Engineer: The target is the iron-sulfur cluster assembly accessory protein HemY, with this sequence: MLDQNFTITQNAEHKIKELLVTEAPESRFRIRVLGGGCSGFKYDYKFDSNLAKTDKFFADGLVVIDELSLTLLMNSILDYHEDLGGAGFIVKNPNTSAKCGCGNSFSI

The starting nanobody, numbered sequentially along its chain, is: EVQLVESGGGVVQPGGSLRLSCVASRITVSRVRMAWYRQTPGNQRDWLATIFSGGLTSYADSVKGRFTVSRDNAKNTVYLQMNSLRPEDTALYYCRDLAYLYWGQGTLVTVSS

A model of the two together, with the target as the first chain:
Amino acid sequence: MLDQNFTITQNAEHKIKELLVTEAPESRFRIRVLGGGCSGFKYDYKFDSNLAKTDKFFADGLVVIDELSLTLLMNSILDYHEDLGGAGFIVKNPNTSAKCGCGNSFSI
Amino acid sequence: EVQLVESGGGVVQPGGSLRLSCVASRITVSRVRMAWYRQTPGNQRDWLATIFSGGLTSYADSVKGRFTVSRDNAKNTVYLQMNSLRPEDTALYYCRDLAYLYWGQGTLVTVSS
Repeated sequence: MLDQNFTITQNAEHKIKELLVTEAPESRFRIRVLGGGCSGFKYDYKFDSNLAKTDKFFADGLVVIDELSLTLLMNSILDYHEDLGGAGFIVKNPNTSAKCGCGNSFSI
Repeated sequence: EVQLVESGGGVVQPGGSLRLSCVASRITVSRVRMAWYRQTPGNQRDWLATIFSGGLTSYADSVKGRFTVSRDNAKNTVYLQMNSLRPEDTALYYCRDLAYLYWGQGTLVTVSS
């Protein structure tokens, strides 16, 4: 079955685990695709202890994405980088052509 | 389908120690977050401690410094070491996996003189 269409790098997984230590016990890293911005969509990241019926799980339950958002994130890769220019999560999404995939530096 | 079986509960004097075990089936404890909760009659289950897949741990303020969560990956078992026990620690103690949200059946700890 082809239901593993979203990939999380070791860097992202490690950072999520670090951040989760200070969150509510049942929190997961939620990724959403919201309307807005110059290209029509933006990524939203939050820690969330609530679940919805359409939620899909990744990285052994560390990451949750609702089904609607997942349709826009198919074949994407969640990464995390940290350098002198900044730190943040980045979504590398093949469904968006020339857009910058800067993750948390993504402007709307 | 995941099964979690707690053991090691019993009666202990105030100031005493007890170690609880949680043996897991159909889940690998080293790959997911595992947690301990406790419940007194008429109350919701209170979170106590979590052990992450990488070995990091987190504790509720009420037990920090007295309780230690650990695991043995070869036995697929999570432990809760409880020291300096108090009468208010009397409760039914549960193991939970935080990936698929299964509960064990619980093990009773009674702290009384």

Analyst: Every structure and outcome here reflects a prediction model's view of the interface, not a laboratory measurement.

Engineer: The first step is p.Phe52Asn, in the binder's CDR2. How does it fare?

Analyst: It underperforms the starting design in silico. A small polar amide replaces an aromatic ring, but neither design is placed reliably on the target, so no contact explains the drop.

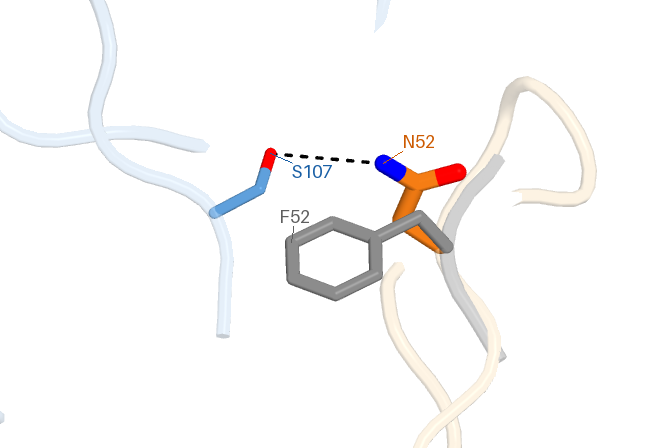
Position 52 in p.Phe52Asn near target Ser107, with the old binder laid onto the new pose; close-ups show old side chains gray, new ones orange and target residues blue. These views use one predicted model apiece and draw its polar contacts as dashes; the text counts only contacts that most of the models share.

Engineer: What about p.Arg96Gly with p.Leu98Tyr, both in CDR3?

Analyst: The pair comes out behind in the prediction. It removes a positive charge, frees the backbone and adds a ring, while the docking stays uncertain.

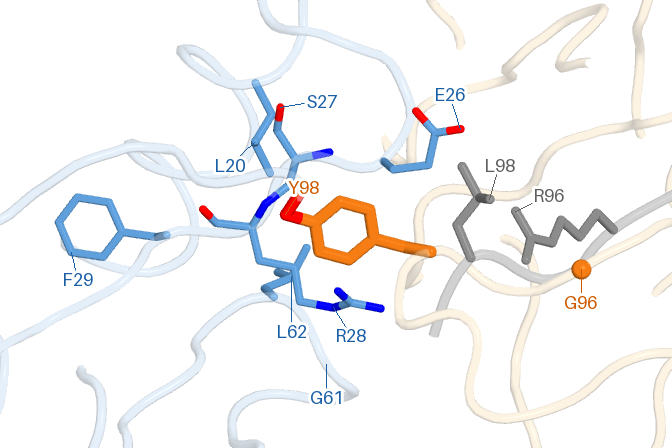
The p.Arg96Gly and p.Leu98Tyr sites, with target residues including Glu26, Ser27 and Arg28.

Engineer: And p.Arg31Trp in CDR1, together with p.Phe52Val?

Analyst: That also underperforms. One site trades charge for aromatic bulk and the other shrinks, but without a trustworthy pose I can't say which matters.

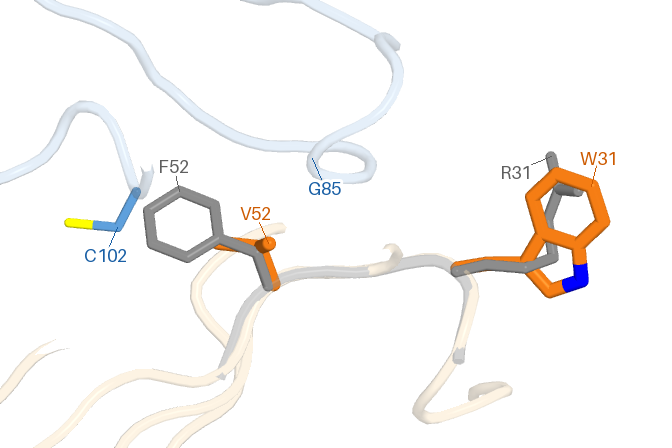
The p.Arg31Trp and p.Phe52Val sites with target Gly85 and Cys102, the old binder laid onto the new pose.

Engineer: Suppose p.Phe52Asp is paired with p.Leu98Ile.

Analyst: The starting design stays ahead. An acid in place of a ring is a bigger chemical change than swapping leucine for its isomer, though the model offers no dependable contacts for either.

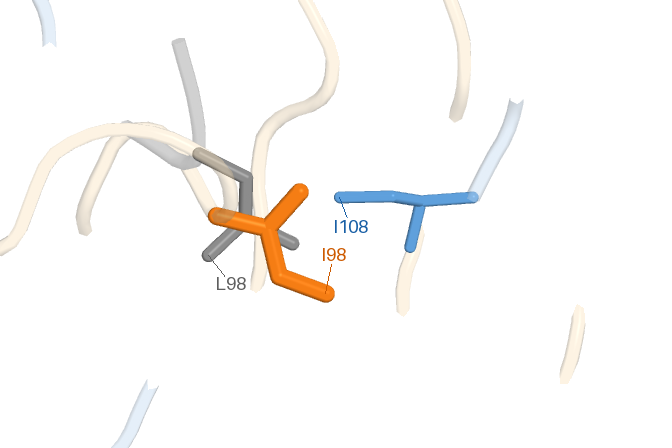
The p.Leu98Ile site with target Ile108, the old binder laid onto the new pose.

Engineer: How do p.Ser53Tyr and p.Thr57Asn do in CDR2?

Analyst: They come out about level in the prediction. The added ring and amide leave the binder's placement unresolved, and neither is kept.

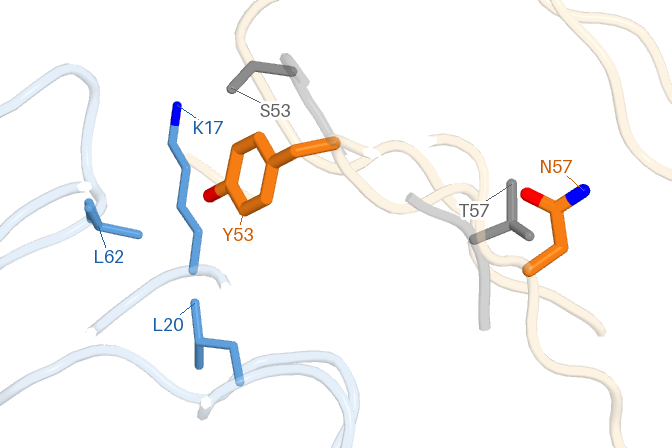
The p.Ser53Tyr and p.Thr57Asn sites, with target Lys17, Leu20 and Leu62.

Engineer: Next is p.Arg33Tyr in CDR1, with p.Thr57Ser.

Analyst: This variant underperforms in silico. It gives up a positive charge and a methyl group, again with no reliable interface to interpret.

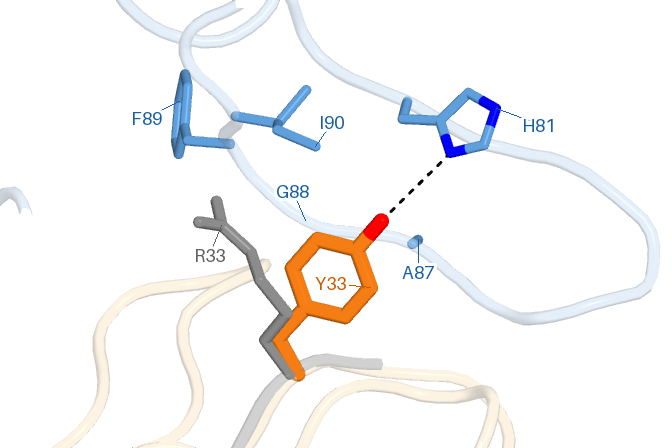
The p.Arg33Tyr site with target His81, Phe89 and Ile90, the old binder laid onto the new pose.

Engineer: What happens with p.Ser53Thr and p.Leu98Arg?

Analyst: They fall behind in the prediction. Position 53 keeps a hydroxyl and CDR3 gains a charge, but the model still cannot settle on an arrangement.

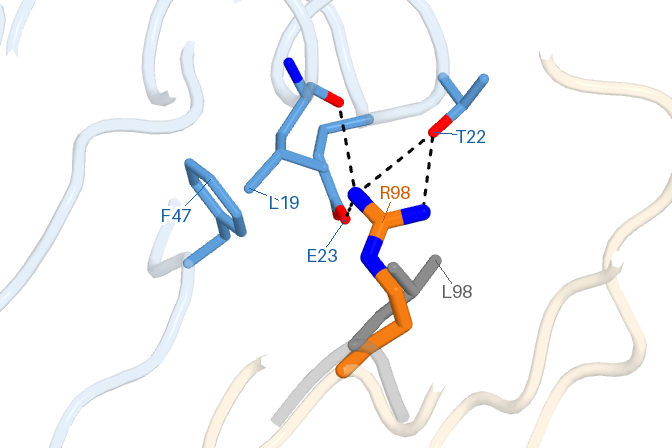
The p.Leu98Arg site with target Leu19, Thr22, Glu23 and Phe47, the old binder laid onto the new pose.

Engineer: And p.Arg31Tyr alone?

Analyst: It underperforms, so the starting design remains the parent. This time the loss belongs to position 31, although the uncertain docking hides why arginine does better than tyrosine.

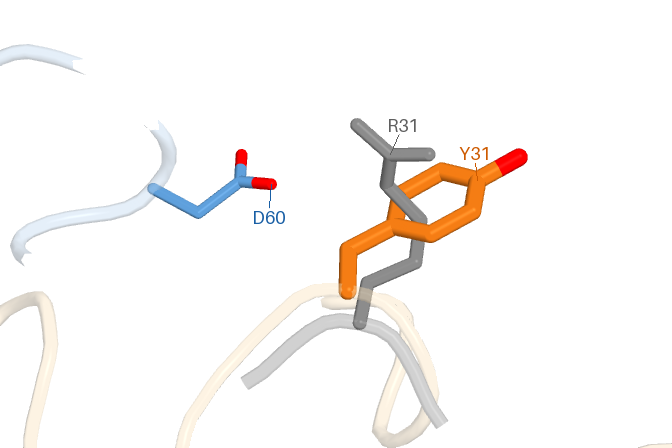
The p.Arg31Tyr site, with target Asp60.

Engineer: What does p.Leu101Arg do in CDR3?

Analyst: It outperforms the parent by a wide margin in silico and becomes the new parent. With leucine there was no dependable pose. Now the binder's Arg101 forms a salt bridge with target Glu26, hydrogen-bonds to the backbones of Glu26 and Ser49, and rests against Leu51.

Arginine's guanidinium group carries a positive charge and several hydrogen-bond donors, and leucine offers neither. That plausibly anchors the binder on these target loops, despite the like charge of target Arg28 nearby.

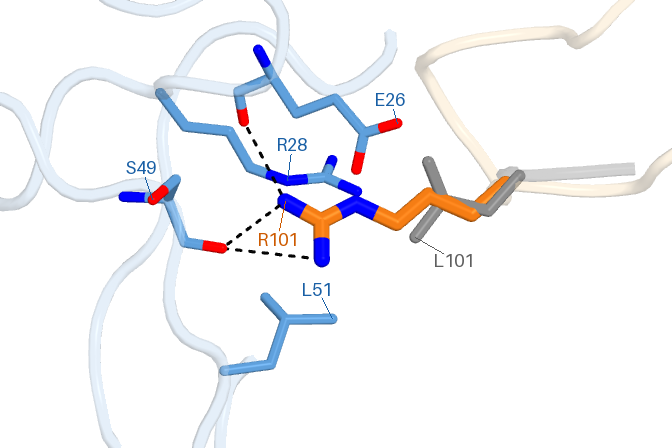
The p.Leu101Arg site, with target Glu26, Arg28, Ser49 and Leu51.

Engineer: On that parent, what about p.Phe52Val with p.Ser53Ala?

Analyst: They come out far behind, and the pose becomes unreliable again. In the parent, the binder's Phe52 lies against Lys17, Leu20 and Val21 on a target helix, while its Ser53 hydrogen-bonds to Lys17. Valine probably covers less of that surface, and alanine has no hydroxyl. Either loss could be responsible.

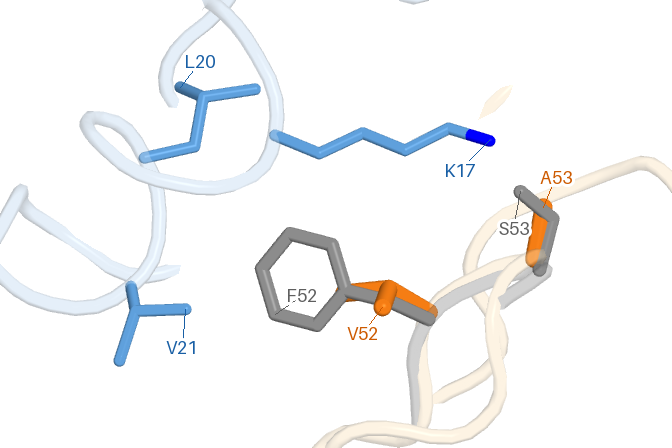
The p.Phe52Val and p.Ser53Ala sites with target Lys17, Leu20 and Val21, the variant laid onto the parent's pose.

Engineer: The next step combines p.Ser58Ala in CDR2 with p.Ala99Tyr in CDR3.

Analyst: The prediction puts it far ahead, and both mutations carry forward. Ser58 only grazed target Val21, whereas Ala58 sits against it, a nonpolar match. Tyr99 keeps alanine's backbone hydrogen bond to target Arg28 and adds contact with Asp60 and Gly61, where glycine's lack of a side chain may leave room for a ring.

Elsewhere, the binder's Leu56 meets target Lys17 and its Leu98 gains a backbone hydrogen bond to Arg28, while Arg101 loses contact with target Leu51. Fuller packing probably helps, but I can't divide the credit between the mutations.

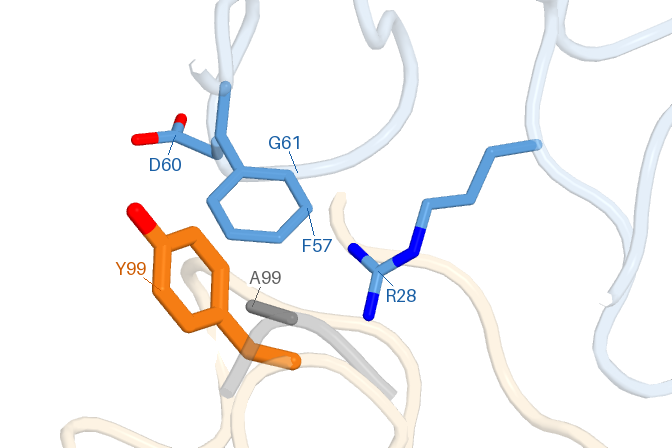
The p.Ala99Tyr site, with target Arg28, Phe57, Asp60 and Gly61.

Engineer: How does p.Arg101Phe compare with this parent?

Analyst: It underperforms badly in silico. The ring lies against target Glu26 but cannot reproduce arginine's salt bridge or its hydrogen bonds to the Glu26 and Ser49 backbones. The binder's Leu98 also loses its contacts with target Glu26 and Arg28. Its Arg33 gains a hydrogen bond to the backbone of target Pro25, which evidently doesn't compensate.

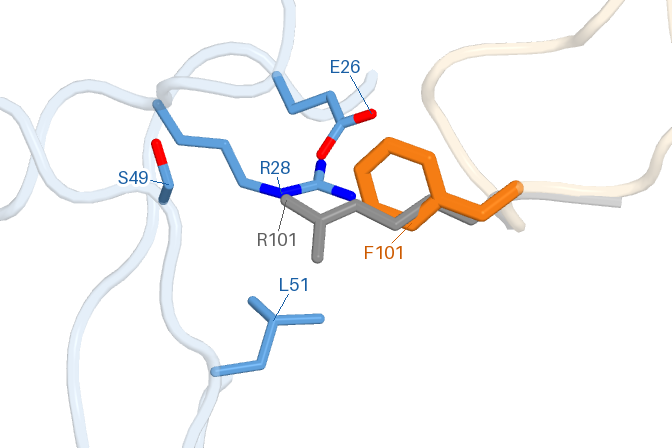
The p.Arg101Phe site, with target Glu26, Arg28, Ser49 and Leu51.

Engineer: And a polar side chain there, p.Arg101Asn?

Analyst: That comes out behind the parent. Asparagine can donate hydrogen bonds, but it is short and neutral, and here it merely brushes target Arg28. The links to Glu26 and Ser49 disappear, and the binder's Leu98 leaves Glu26, though the Arg33 bond to target Pro25 appears again. I infer that this position needs reach and charge as well as polarity.

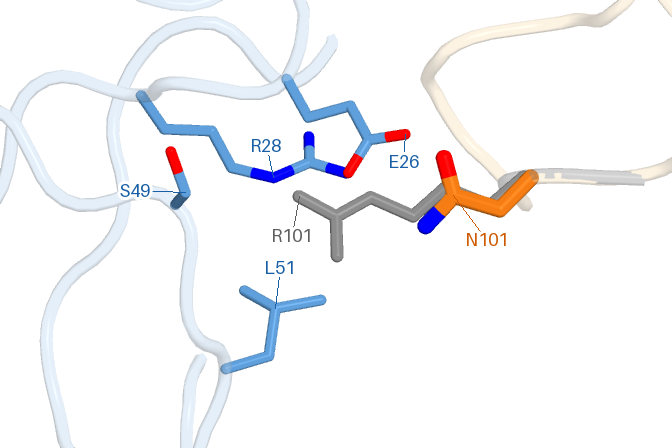
The p.Arg101Asn site, with target Glu26, Arg28, Ser49 and Leu51.

Engineer: What about p.Arg31Lys together with p.Arg96Leu?

Analyst: The pair trails far behind in the prediction. The binder's Arg31 had a salt bridge with target Asp60, and its Arg96 both pressed against Glu26 and paired with its charge. Each replacement makes only a glancing contact with its partner. Lysine stays positive, so charge alone seems not to secure the Asp60 bridge. With both bridges gone together, their separate costs are unknown.

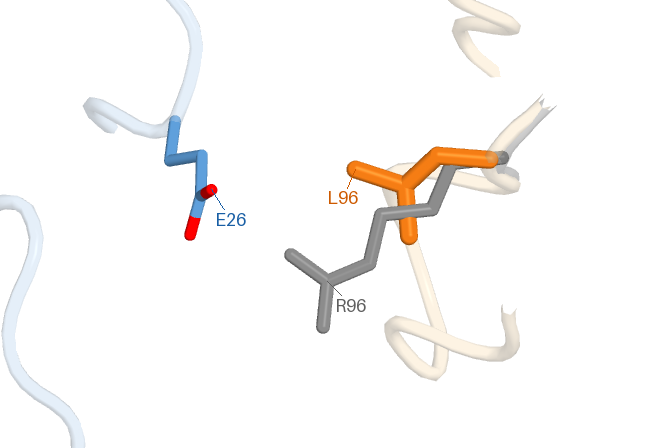
The p.Arg96Leu site, with target Glu26.

Engineer: Now p.Arg33Tyr with p.Ser53Gln?

Analyst: They underperform heavily, and the model no longer places the binder with confidence. In the parent, Arg33 hydrogen-bonds to the backbone of target Ser27 and leans on Leu62, despite being near Arg28. The binder's Ser53 hydrogen-bonds to target Lys17. A rigid ring and a longer amide may not fit those geometries, but neither can be blamed individually.

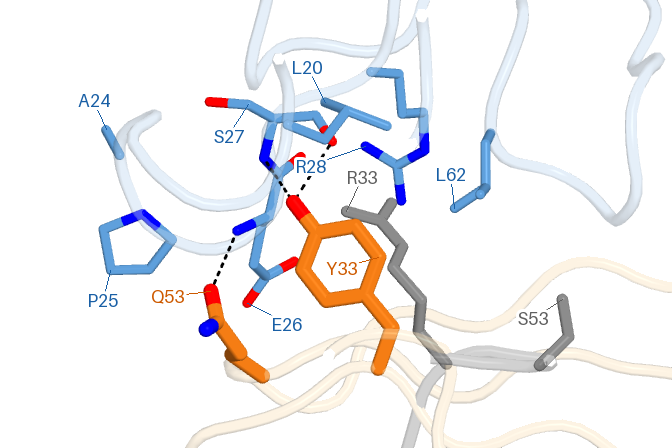
The p.Arg33Tyr and p.Ser53Gln sites, with target residues including Leu20, Ser27, Arg28 and Leu62.

Engineer: What does p.Gly54Arg do in CDR2?

Analyst: It comes out behind in the prediction. Glycine only skimmed target Lys17, and arginine brings a positive charge close to that lysine. Repulsion is a likely reason, though losing glycine's flexibility could contribute. The binder's Arg33 again bonds to target Pro25, a contact that keeps appearing in variants that fare worse.

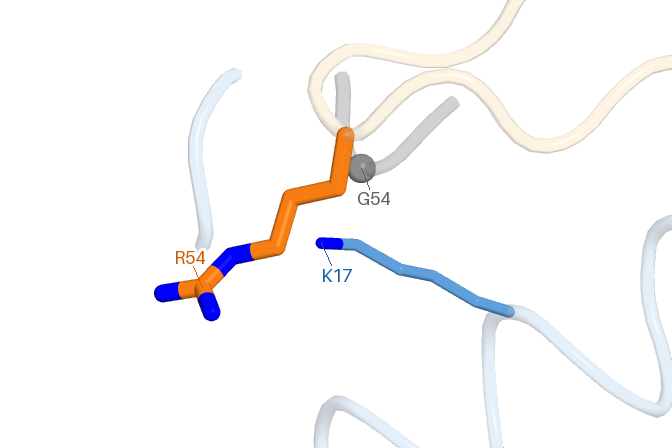
The p.Gly54Arg site, with target Lys17.

Engineer: And p.Thr28Asp in the binder's CDR1, with p.Gly55Pro in CDR2?

Analyst: This step outperforms the parent in silico and takes its place. Neither position touches the target consistently, before or after, so direct contacts don't explain the gain. Elsewhere, the binder's Arg31 now nestles against target Asp60, and its Ser53 adds a backbone hydrogen bond to Lys17. Proline may stiffen CDR2 in a useful shape, but that is conjecture, and the aspartate could matter too.

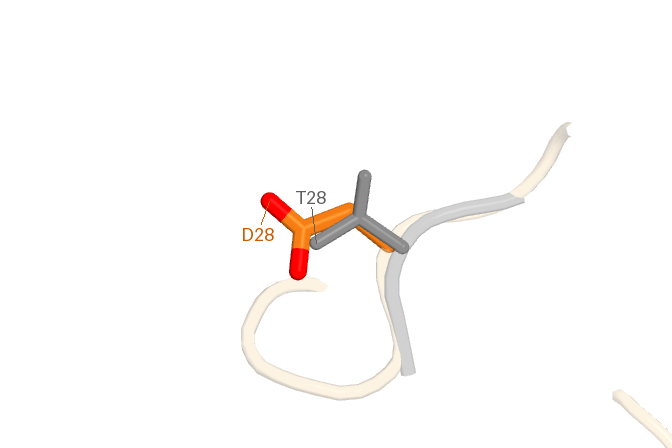
The binder's p.Thr28Asp site, with no target residue close enough to be drawn.

Engineer: How does p.Arg101Phe fare on this parent?

Analyst: It underperforms again, though by less than before. Ring contact with target Glu26 replaces the salt bridge and the hydrogen bonds to the Glu26 and Ser49 backbones. The binder's Arg96 and Leu98 also stop packing against Glu26, which suggests that Arg101 helps seat its CDR3 neighbors.

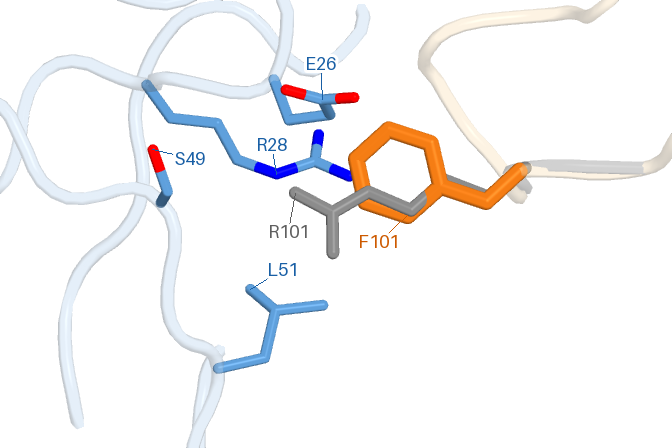
The p.Arg101Phe site in this background, with target Glu26, Arg28, Ser49 and Leu51.

Engineer: What about p.Arg96Asn?

Analyst: The prediction leaves it far behind. Arg96 lay against target Glu26 and formed a salt bridge with it, while the short, neutral asparagine makes no lasting target contact. The binder's Leu98 loses Glu26 too, and Arg101 comes to rest against that glutamate but loses its own salt bridge. This single mutation shows that position 96 matters in itself, and suggests that the two arginines hold Glu26 together.

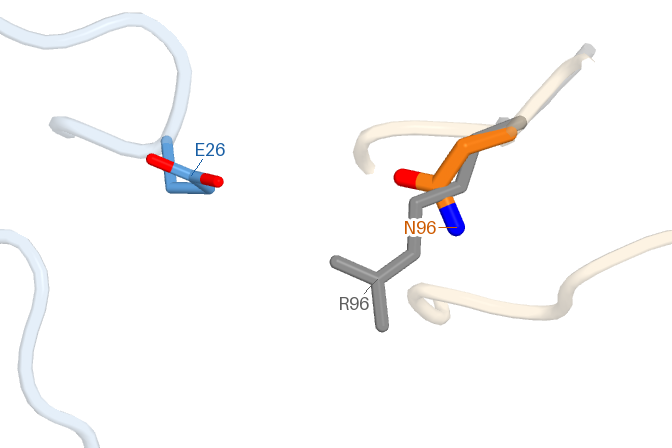
The p.Arg96Asn site, with target Glu26.

Engineer: Which design is best overall?

Analyst: The one carrying p.Thr28Asp, p.Gly55Pro, p.Ser58Ala, p.Ala99Tyr and p.Leu101Arg. It far outperforms the start in silico and has a confidently predicted interface, though whether it really binds is unknown.

Its sequence is: EVQLVESGGGVVQPGGSLRLSCVASRIDVSRVRMAWYRQTPGNQRDWLATIFSGPLTAYADSVKGRFTVSRDNAKNTVYLQMNSLRPEDTALYYCRDLYYRYWGQGTLVTVSS

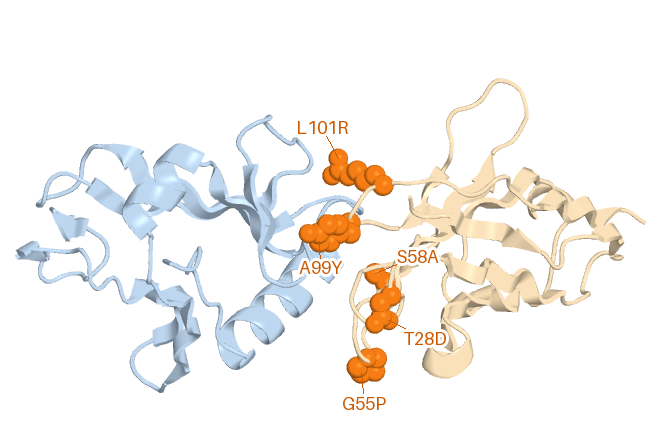
The whole final complex, with the target pale blue, the binder pale orange and side chains that differ from the start as orange spheres.

Engineer: So what does this target want from a binder?

Analyst: The predictions favor long, positive side chains around target Glu26. The binder's Arg96 and Arg101 both form salt bridges with it, and Arg101 also bonds to the Glu26 and Ser49 backbones. Leu98 and a hydrogen bond from framework Tyr37 complete that cluster, while framework Trp47 covers neighboring target Pro25.

On the target helix, they favor nonpolar coverage of Lys17, Leu20 and Val21, shared among the binder's Phe52, Leu56 and Ala58, with a small hydroxyl at 53 for Lys17. In CDR1, Arg31 pairs with target Asp60, and Arg33 reaches the Ser27 backbone and Leu62. The binder's Tyr99 lies against target Phe57, Asp60 and Gly61, with a backbone bond to Arg28. Evidence for most of these comes from paired mutations or modelled contacts alone, and Asp28 and Pro55 in the binder help as a pair without steady contact.

The predictions disfavor neutral replacements at binder positions 96 and 101, and a positive charge at 54 beside target Lys17. They also argue for caution in replacing Arg31, Arg33, Phe52 or Ser53, since each paired change involving them on the docked binder falls far behind.